The target is the outer-membrane lipoprotein carrier protein from Haemophilus ducreyi.

Target sequence: DMQSIAELQRRLEHVAQYSADFEQTVRSSKGQQIQSGRGKFQVKRPNLFRMDINAPQENVIVSDGENLWFYDPFVAQVTVNSVQNAVNGTPFVLLTSSDKQHWTQYEVTQNADTFVLKPKSAKNNLRQFDVQIDQNGLLKGFSTIERDGQTNLYRLRNITTADLSADLFKFSVPKDVEVDDQRRVKK

Starting binder: MKKYKIKLNINQNMQASIIMYRYIPDLEEGSGYEEVVKILMEKVGISREKAEKVVDMYIDEIEREQ

Backbone model:
């Protein structure tokens, strides 16, 4: 509800920028770990974030404030969408969002330091997005829960709050990659 | 260059990339095609047609690097 949204926003805004390592764990609906990964997650409020997945497969997600970029270097492919169009399918946008319209796409509840976000629309496989963030704004992790019950848990570690160059959040399309530009207005 | 436009959203692309990496060794040996197609369908929530295109894209890249 609105009170849970306001509290989550307050906690997120408490720390204006940070860099963290993350460990990703994929668990089946029965709780068995079926995959793991590692990477780096960097935020500079408002609206800027970068997620580098370094293992098992290198790829990059960058928000430059207007566009959300995904880069998979193995297959030389870039996907881009506007942040506005991507928020329903890419809840990571909410972690840095200052736009109240982004939050209207989710039902938000709070249980202690865990915020539960459920998409109002069934446009993707995502059933739920959880954010674990304490009263001082320390983001400990976040997770996605798919419709089949599979979870992706991201645990943040080695969090630092030193200034981050704005250049970290500028994405330049590498030479000789295919670009799937999804920013066009749909019929 | 490849001509694959598979129309996955960014979260789906991220999930697919992670899954595909797990199967690169099998695909390099010419095995695992049907298994990974089914996993993509189940875990990414995409059609068989889209899953096959993803796997084909990775196989094409694997073969180009050889």
């Amino acid at each position: 509800d609105m009170q849970s949204i306001a509290e989550l926003q307050r906690r997120l805004e408490h720390v204006a920028q940070y860099s963290a390592d993350f460990e990703q764990t994929v668990r089946s609906s029965k709780g068995q770990q079926i995959q793991s990964g590692r990477g780096k997650f960097q935020v500079k409020r408002p609206n800027l974030f970068r997620m580098d997945i370094n293992a098992p497969q290198e790829n990059v997600i960058v928000s430059d404030g207007e566009n959300l970029w995904f880069y998979d270097p193995f297959v030389a492919q870039v996907t881009v969408n506007s942040v506005q169009n991507a928020v329903n399918g890419t809840p990571f946008v909410l972690l840095t969002s200052s736009d109240k319209q982004h939050w209207t796409q989710y039902e938000v509840t709070q249980n202690a330091d865990t915020f539960v976000l459920k998409p109002k629309s069934a446009k993707n496989n995502l059933r739920q997005f959880d954010v674990q963030i304490d009263q001082n704004g320390l983001l400990k992790g976040f997770s996605t829960i798919e419709r089949d019950g599979q979870t992706n848990l991201y645990r943040l570690r080695n969090i630092t709050t030193a200034d981050l160059s704005a250049d970290l959040f500028k994405f330049s399309v590498p030479k000789d990659v295919e670009v799937d530009d999804q920013r066009r207005v749909k019929k | 260059m490849k001509k694959y436009k598979i129309k996955l959203n960014i979260n789906q692309n991220m999930q697919a990339s992670i899954i595909m990496y797990r199967y690169i060794p099998d695909l390099e040996e010419g095995s695992g095609y049907e298994e990974v197609v089914k996993i993509l369908m189940e875990k990414v929530g995409i059609s068989r047609e889209k899953a096959e295109k993803v796997v084909d894209m990775y196989i094409d890249e694997i073969e180009r690097e050889q």

All structures and binding outcomes here are computed predictions, with no affinity measurements behind them.

## Mutant 1: positions 13 and 15

With the starting binder as the template, what do asparagine 13 to serine and glutamine 15 to methionine do?

Result: Predicted binding is reduced. These first-helix swaps remove hydrogen bonds to target Thr79 and Glu146, respectively. Ser13 still touches target Phe70, but Met15 finds no lasting partner. Either loss could matter.

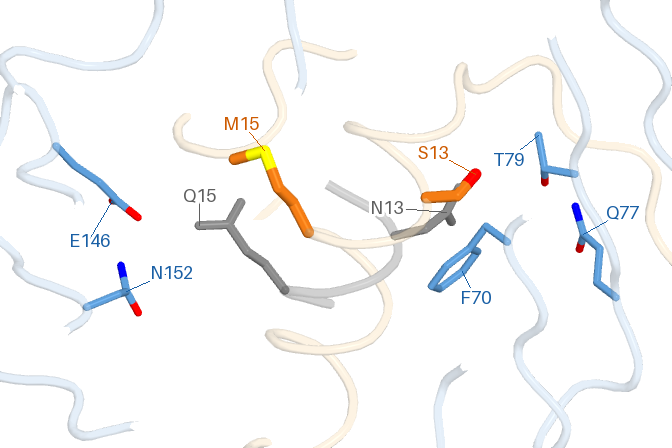
Asparagine 13 to serine and glutamine 15 to methionine (old gray, new orange), with target Phe70, Thr79 and Glu146 (blue). In every panel, a dashed line is a polar contact in that particular model; the text counts only contacts that most of the models share.

## Mutant 2: positions 7 and 10

What about lysine 7 to asparagine with isoleucine 10 to tryptophan?

Result: The pair is predicted to destabilize the complex. In the binder's opening loop, position 7 trades a salt bridge with target Asp180 for a hydrogen bond to Gln182. On the first helix, Trp10 leaves target Phe70 and Thr79 and reaches Ile61 and Phe92. Binder Met14 loses those last two partners, suggesting that the large ring displaces it.

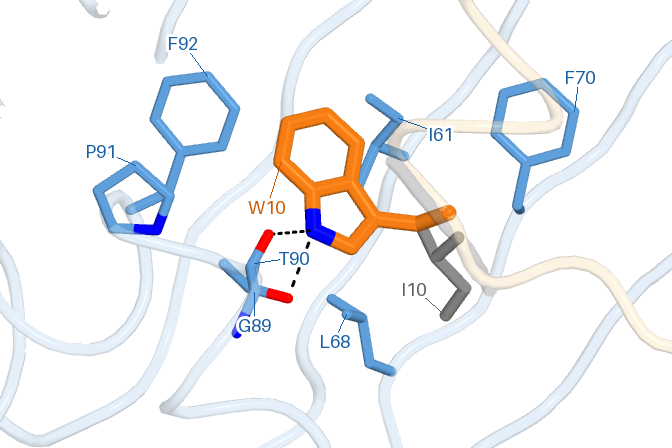
Isoleucine 10 to tryptophan, with target Ile61, Leu68 and Phe92.

## Mutant 3: positions 10 and 24

How do isoleucine 10 to leucine and isoleucine 24 to phenylalanine fare?

Result: Predicted binding is reduced. The original isoleucines rest against target Leu68, Phe70 and Thr79 (position 10) and Phe74 (position 24). Both swaps stay hydrophobic, so shape may matter, but the mutant cannot be placed reliably enough to tell.

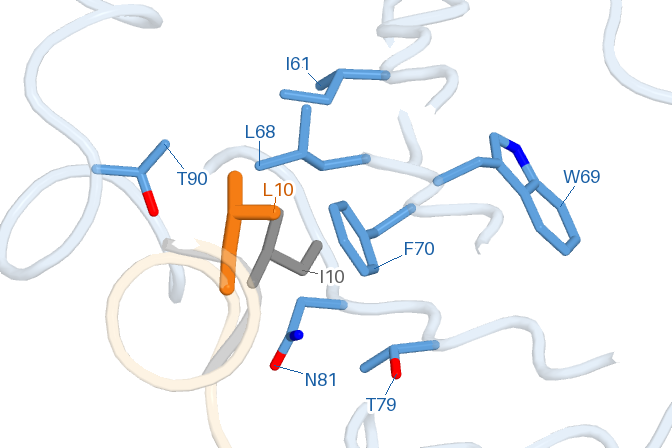
Isoleucine 10 to leucine, with target Leu68, Phe70 and Thr79.

## Mutant 4: positions 7 and 10

What if lysine 7 to glutamine accompanies isoleucine 10 to tryptophan?

Result: This is predicted to destabilize the complex. Neutral Gln7 hydrogen-bonds to target Asp180 in place of the salt bridge. Trp10 again takes target Ile61 and Phe92 from binder Met14, although neither tryptophan mutant separates crowding from lost charge.

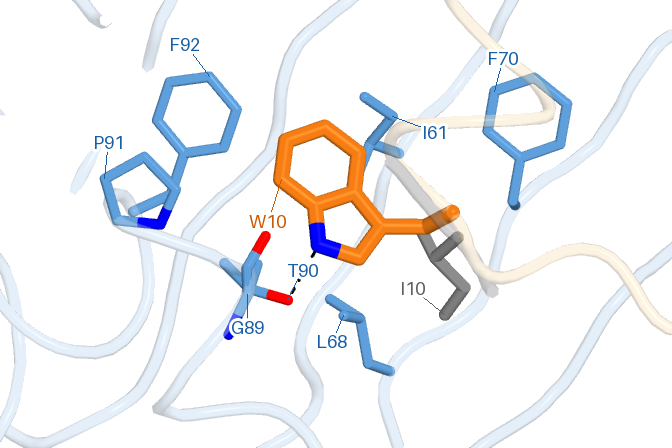
Isoleucine 10 to tryptophan, with target Ile61, Pro91 and Phe92.

## Mutant 5: positions 10 and 13

What follows from isoleucine 10 to proline and asparagine 13 to glutamine?

Result: Predicted binding is reduced. Both original residues meet target Phe70 and Thr79, while the new contacts are uncertain. Proline restricts the backbone and may lack isoleucine's reach.

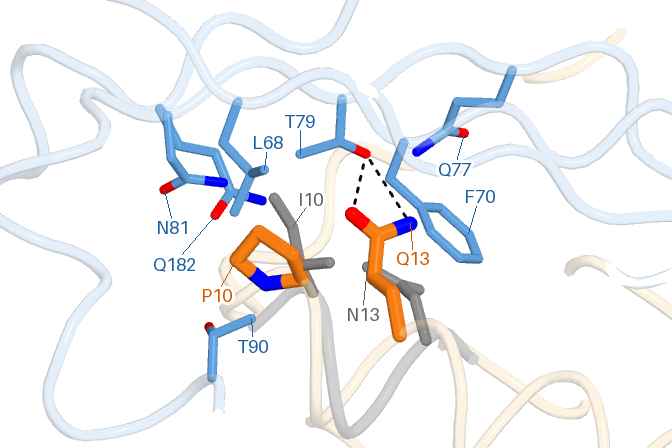
Isoleucine 10 to proline and asparagine 13 to glutamine, with target Phe70 and Thr79.

## Mutant 6: positions 13 and 17

How does the template respond to asparagine 13 to tyrosine and serine 17 to aspartate?

Result: The swaps are predicted to destabilize the complex. The template's Ser17 hydrogen-bonds to target Asn59 and Asp72, so aspartate might be repelled by the latter. Tyrosine might crowd target Phe70. Without a dependable structure, both ideas remain tentative.

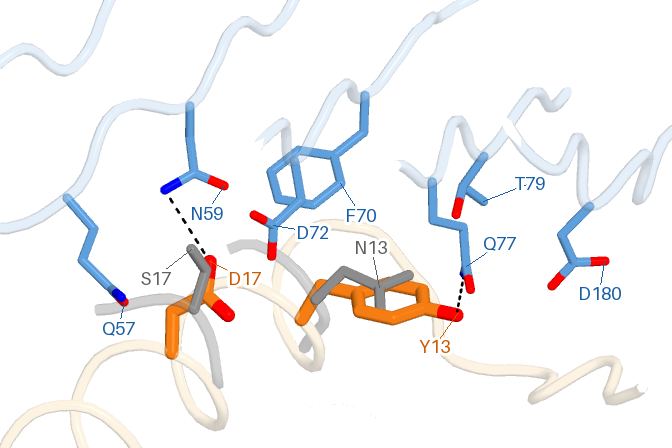
Asparagine 13 to tyrosine and serine 17 to aspartate, with target Asn59, Phe70 and Asp72.

## Mutant 7: positions 11 and 13

What do asparagine 11 to aspartate and asparagine 13 to leucine change?

Result: Predicted binding is essentially unchanged, and the template stays. Where Asn11 only grazes the target, Asp11 meets its Gly89 and hydrogen-bonds to its Asn125. Leu13 replaces the hydrogen bond to target Thr79 with nonpolar contact, so gains and losses may cancel.

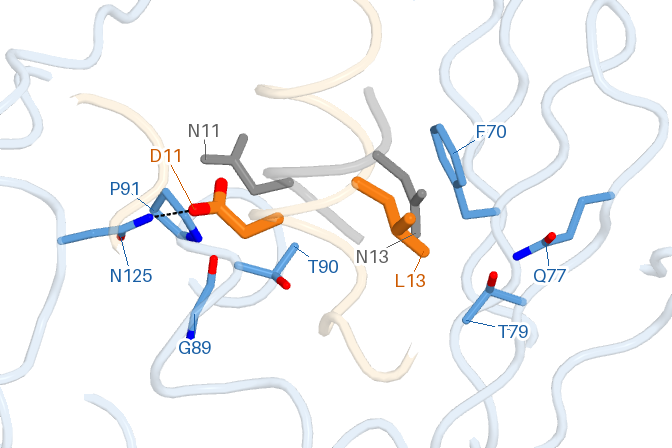
Asparagine 11 to aspartate and asparagine 13 to leucine, with target Thr79, Gly89 and Asn125.

## Mutant 8: positions 17 and 24

Where do serine 17 to tyrosine and isoleucine 24 to methionine lead?

Result: Predicted binding is about the same, so neither swap is kept. Tyr17 gives up target Asp72 but hydrogen-bonds to Asn59 and the Gln57 backbone. Met24 covers target Phe74 as isoleucine does, apparently filling the same hydrophobic role.

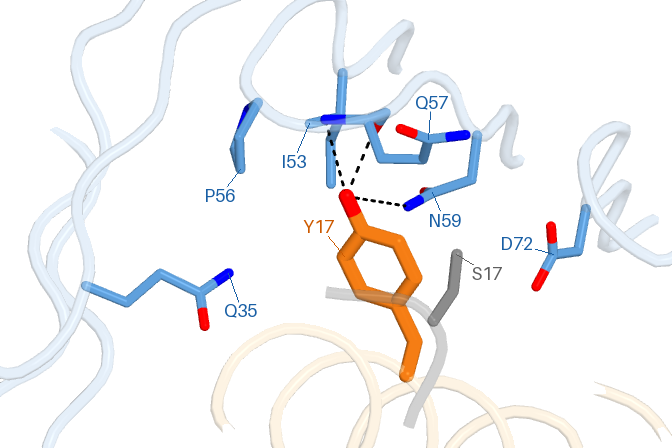
Serine 17 to tyrosine, with target Gln57, Asn59 and Asp72.

## Mutant 9: positions 9 and 13

What happens with asparagine 9 to threonine and asparagine 13 to glutamate?

Result: Predicted binding is reduced. The template's loop residue Asn9 only brushes the target, whereas its Asn13 hydrogen-bonds to target Thr79. Glutamate could be repelled by nearby target Asp180, but the mutant's placement is too uncertain to confirm this.

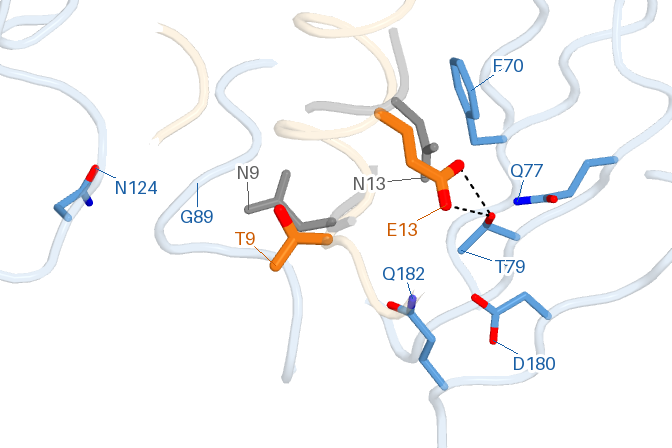
Asparagine 9 to threonine and asparagine 13 to glutamate, with target Thr79, Asp180 and Gln182.

## Mutant 10: positions 11 and 61

How about asparagine 11 to glutamate with glutamate 61 to alanine?

Result: Predicted binding is greatly improved, and this mutant becomes the template. Glu11 turns a glancing contact into packing against target Gly89 and Leu126. On the third helix, Ala61 keeps target Phe74 but releases Val75. Longer reach at 11 may help, as may removing a charge beside that hydrophobic pair; their contributions cannot be separated.

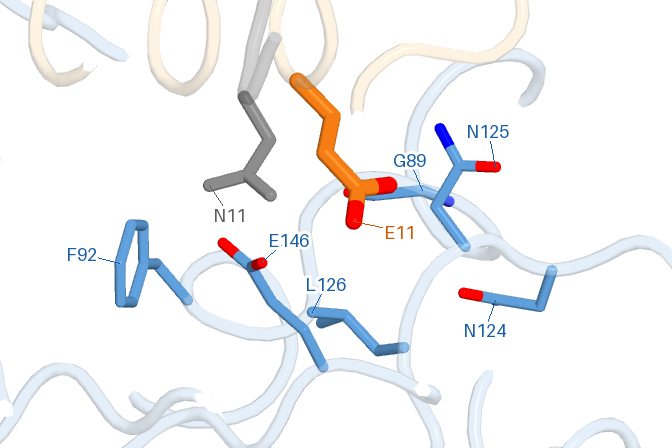
Asparagine 11 to glutamate, with target Gly89 and Leu126.

## Mutant 11: positions 14 and 21

What comes of methionine 14 to isoleucine and tyrosine 21 to glutamine?

Result: Predicted binding holds roughly steady, leaving the template in place. Ile14 retains target Ile61 and Phe70 but loses Phe92. Gln21 trades contact with target Pro56 for a hydrogen bond to Asn59, perhaps offsetting the lost packing.

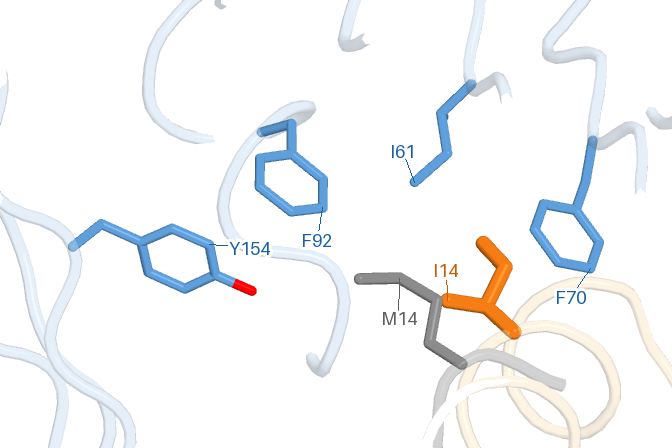
Methionine 14 to isoleucine, with target Ile61, Phe70 and Phe92.

## Mutant 12: positions 3 and 8

What do lysine 3 to tryptophan and leucine 8 to tyrosine do in the opening loop?

Result: They are predicted to destabilize the complex severely. Position 3 moves from target Glu178 to Phe70 and Gln77, while position 8's backbone hydrogen bond switches from target Gln182 to Asn81. The binder shifts, and its Met14 loses target Ile61. The rings may find their new partners at the helix's expense.

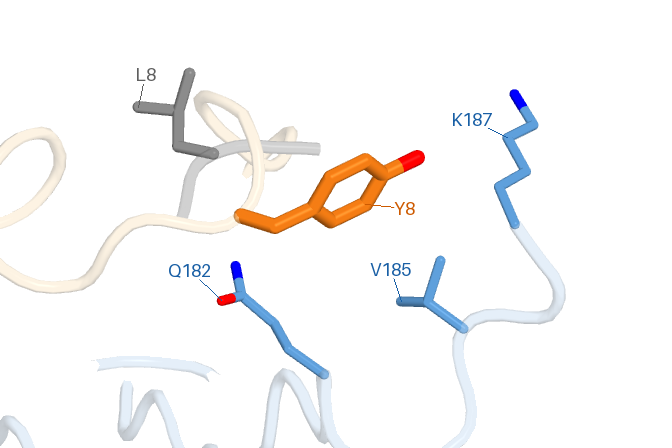
Leucine 8 to tyrosine, with the old binder overlaid on the new pose, and target Gln182 and Val185.

## Mutant 13: positions 13 and 61

How do asparagine 13 to aspartate and alanine 61 to isoleucine compare with the template?

Result: Predicted binding is reduced. Direct contacts do not explain it: Asp13 keeps asparagine's partners, and Ile61 adds target Val75. The cost may lie in the new charge, or in binder Tyr58 losing its hydrogen bond to target Asp72.

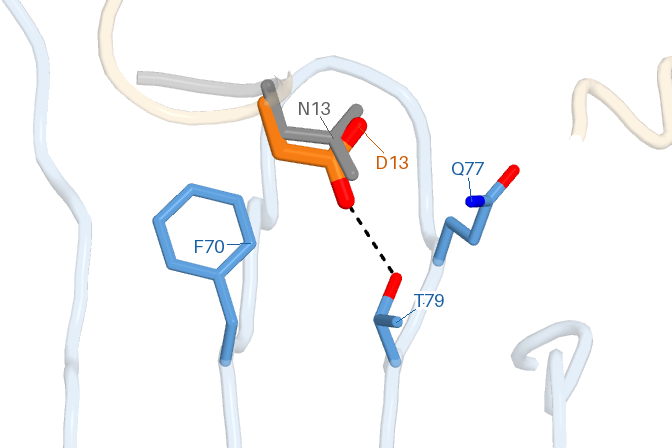
Asparagine 13 to aspartate, with target Phe70, Gln77 and Thr79.

## Mutant 14: positions 18 and 44

What is the effect of isoleucine 18 to alanine and valine 44 to leucine?

Result: The pair is predicted to stabilize the complex and joins the template. Local contacts offer little explanation, since Ala18 loses target Val26 and second-helix Leu44 loses a faint contact with target Asn125. The benefit may be indirect: binder Tyr4 and Lys5 gain backbone hydrogen bonds to target Glu178, and binder Arg22 hydrogen-bonds to target Gln35.

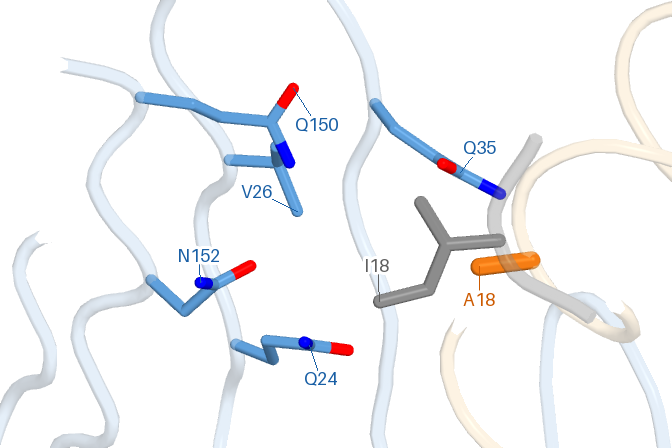
Isoleucine 18 to alanine, with target Val26 and Gln35.

## Mutant 15: positions 13 and 21

What about asparagine 13 to arginine with tyrosine 21 to alanine?

Result: Predicted binding is improved, and both swaps enter the template. Arg13 loses the hydrogen bond to target Thr79 but lies against it and Phe70, adding a hydrogen bond to Gln77 and a salt bridge to Asp180. Ala21 keeps target Gln57 and loses Pro56. Arginine's long stem and positive tip plausibly suit this mixed surface, though alanine may contribute.

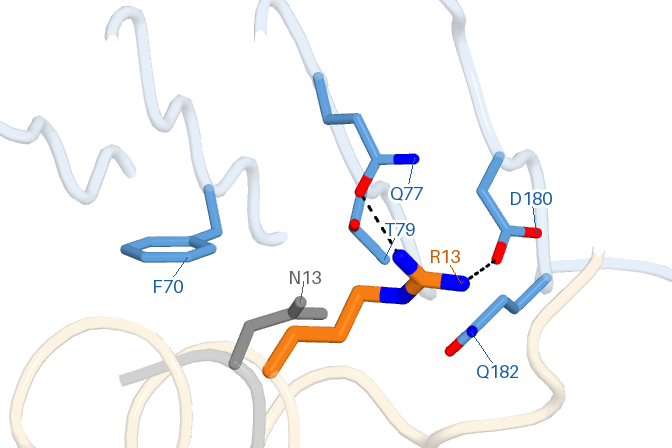
Asparagine 13 to arginine, with target Phe70, Gln77 and Asp180.

## Mutant 16: positions 2 and 57

How do lysine 2 to asparagine and methionine 57 to aspartate fare?

Result: Predicted binding is about unchanged, so the template stands. Neither residue at loop position 2 holds the target steadily. On the third helix, Asp57 gives up most of methionine's contact with target Val75 and Gln77. A new salt bridge from binder Lys7 to target Glu178 may compensate.

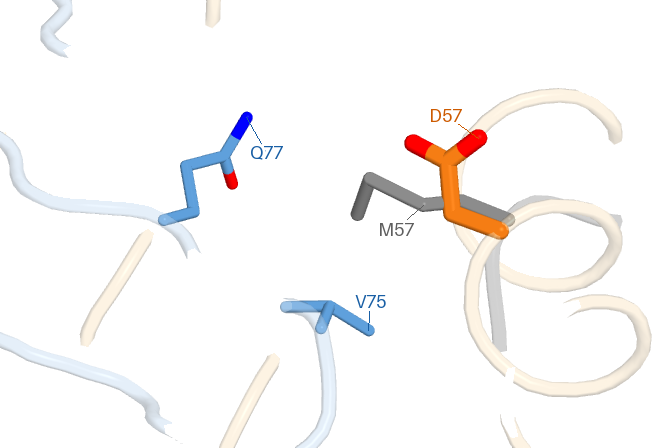
Methionine 57 to aspartate, with target Val75 and Gln77.

## What this target wants

Mutant 15 is the best overall, with predicted binding greatly improved over the start. It carries Glu11, Arg13, Ala18, Ala21, Leu44 and Ala61.

Final binder: MKKYKIKLNIEQRMQASAIMARYIPDLEEGSGYEEVVKILMEKLGISREKAEKVVDMYIDAIEREQ

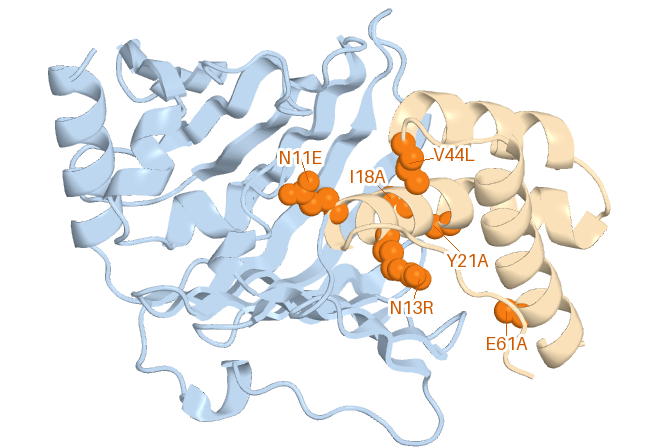
The final complex, with the target pale blue, the binder pale orange and side chains that differ from the start as orange spheres.

The predictions favor a first helix that sets medium-sized hydrophobic residues, Ile10 and Met14, against the target strands bearing Ile61, Leu68 and Phe70. Alongside them, they favor long, charged side chains: Glu11 by the target's Gly89 loop and Arg13 reaching its Asp180. Binder position 17 supplies a hydrogen-bonding hydroxyl, and alanine suffices at 18 and 21.

The target's Phe74 and Val75 form a second patch, covered by binder Ile24, Tyr58, Ala61 and Ile62, where nonpolar surface appears welcome. Binder Lys43 adds a positive charge opposite target Glu146 and Asp148.

The predictions disfavor mutants that replace Ile10, put acids at 13 or 17, or bring aromatic rings to both 3 and 8. Because every swap comes paired with another, these single-position preferences remain inferences.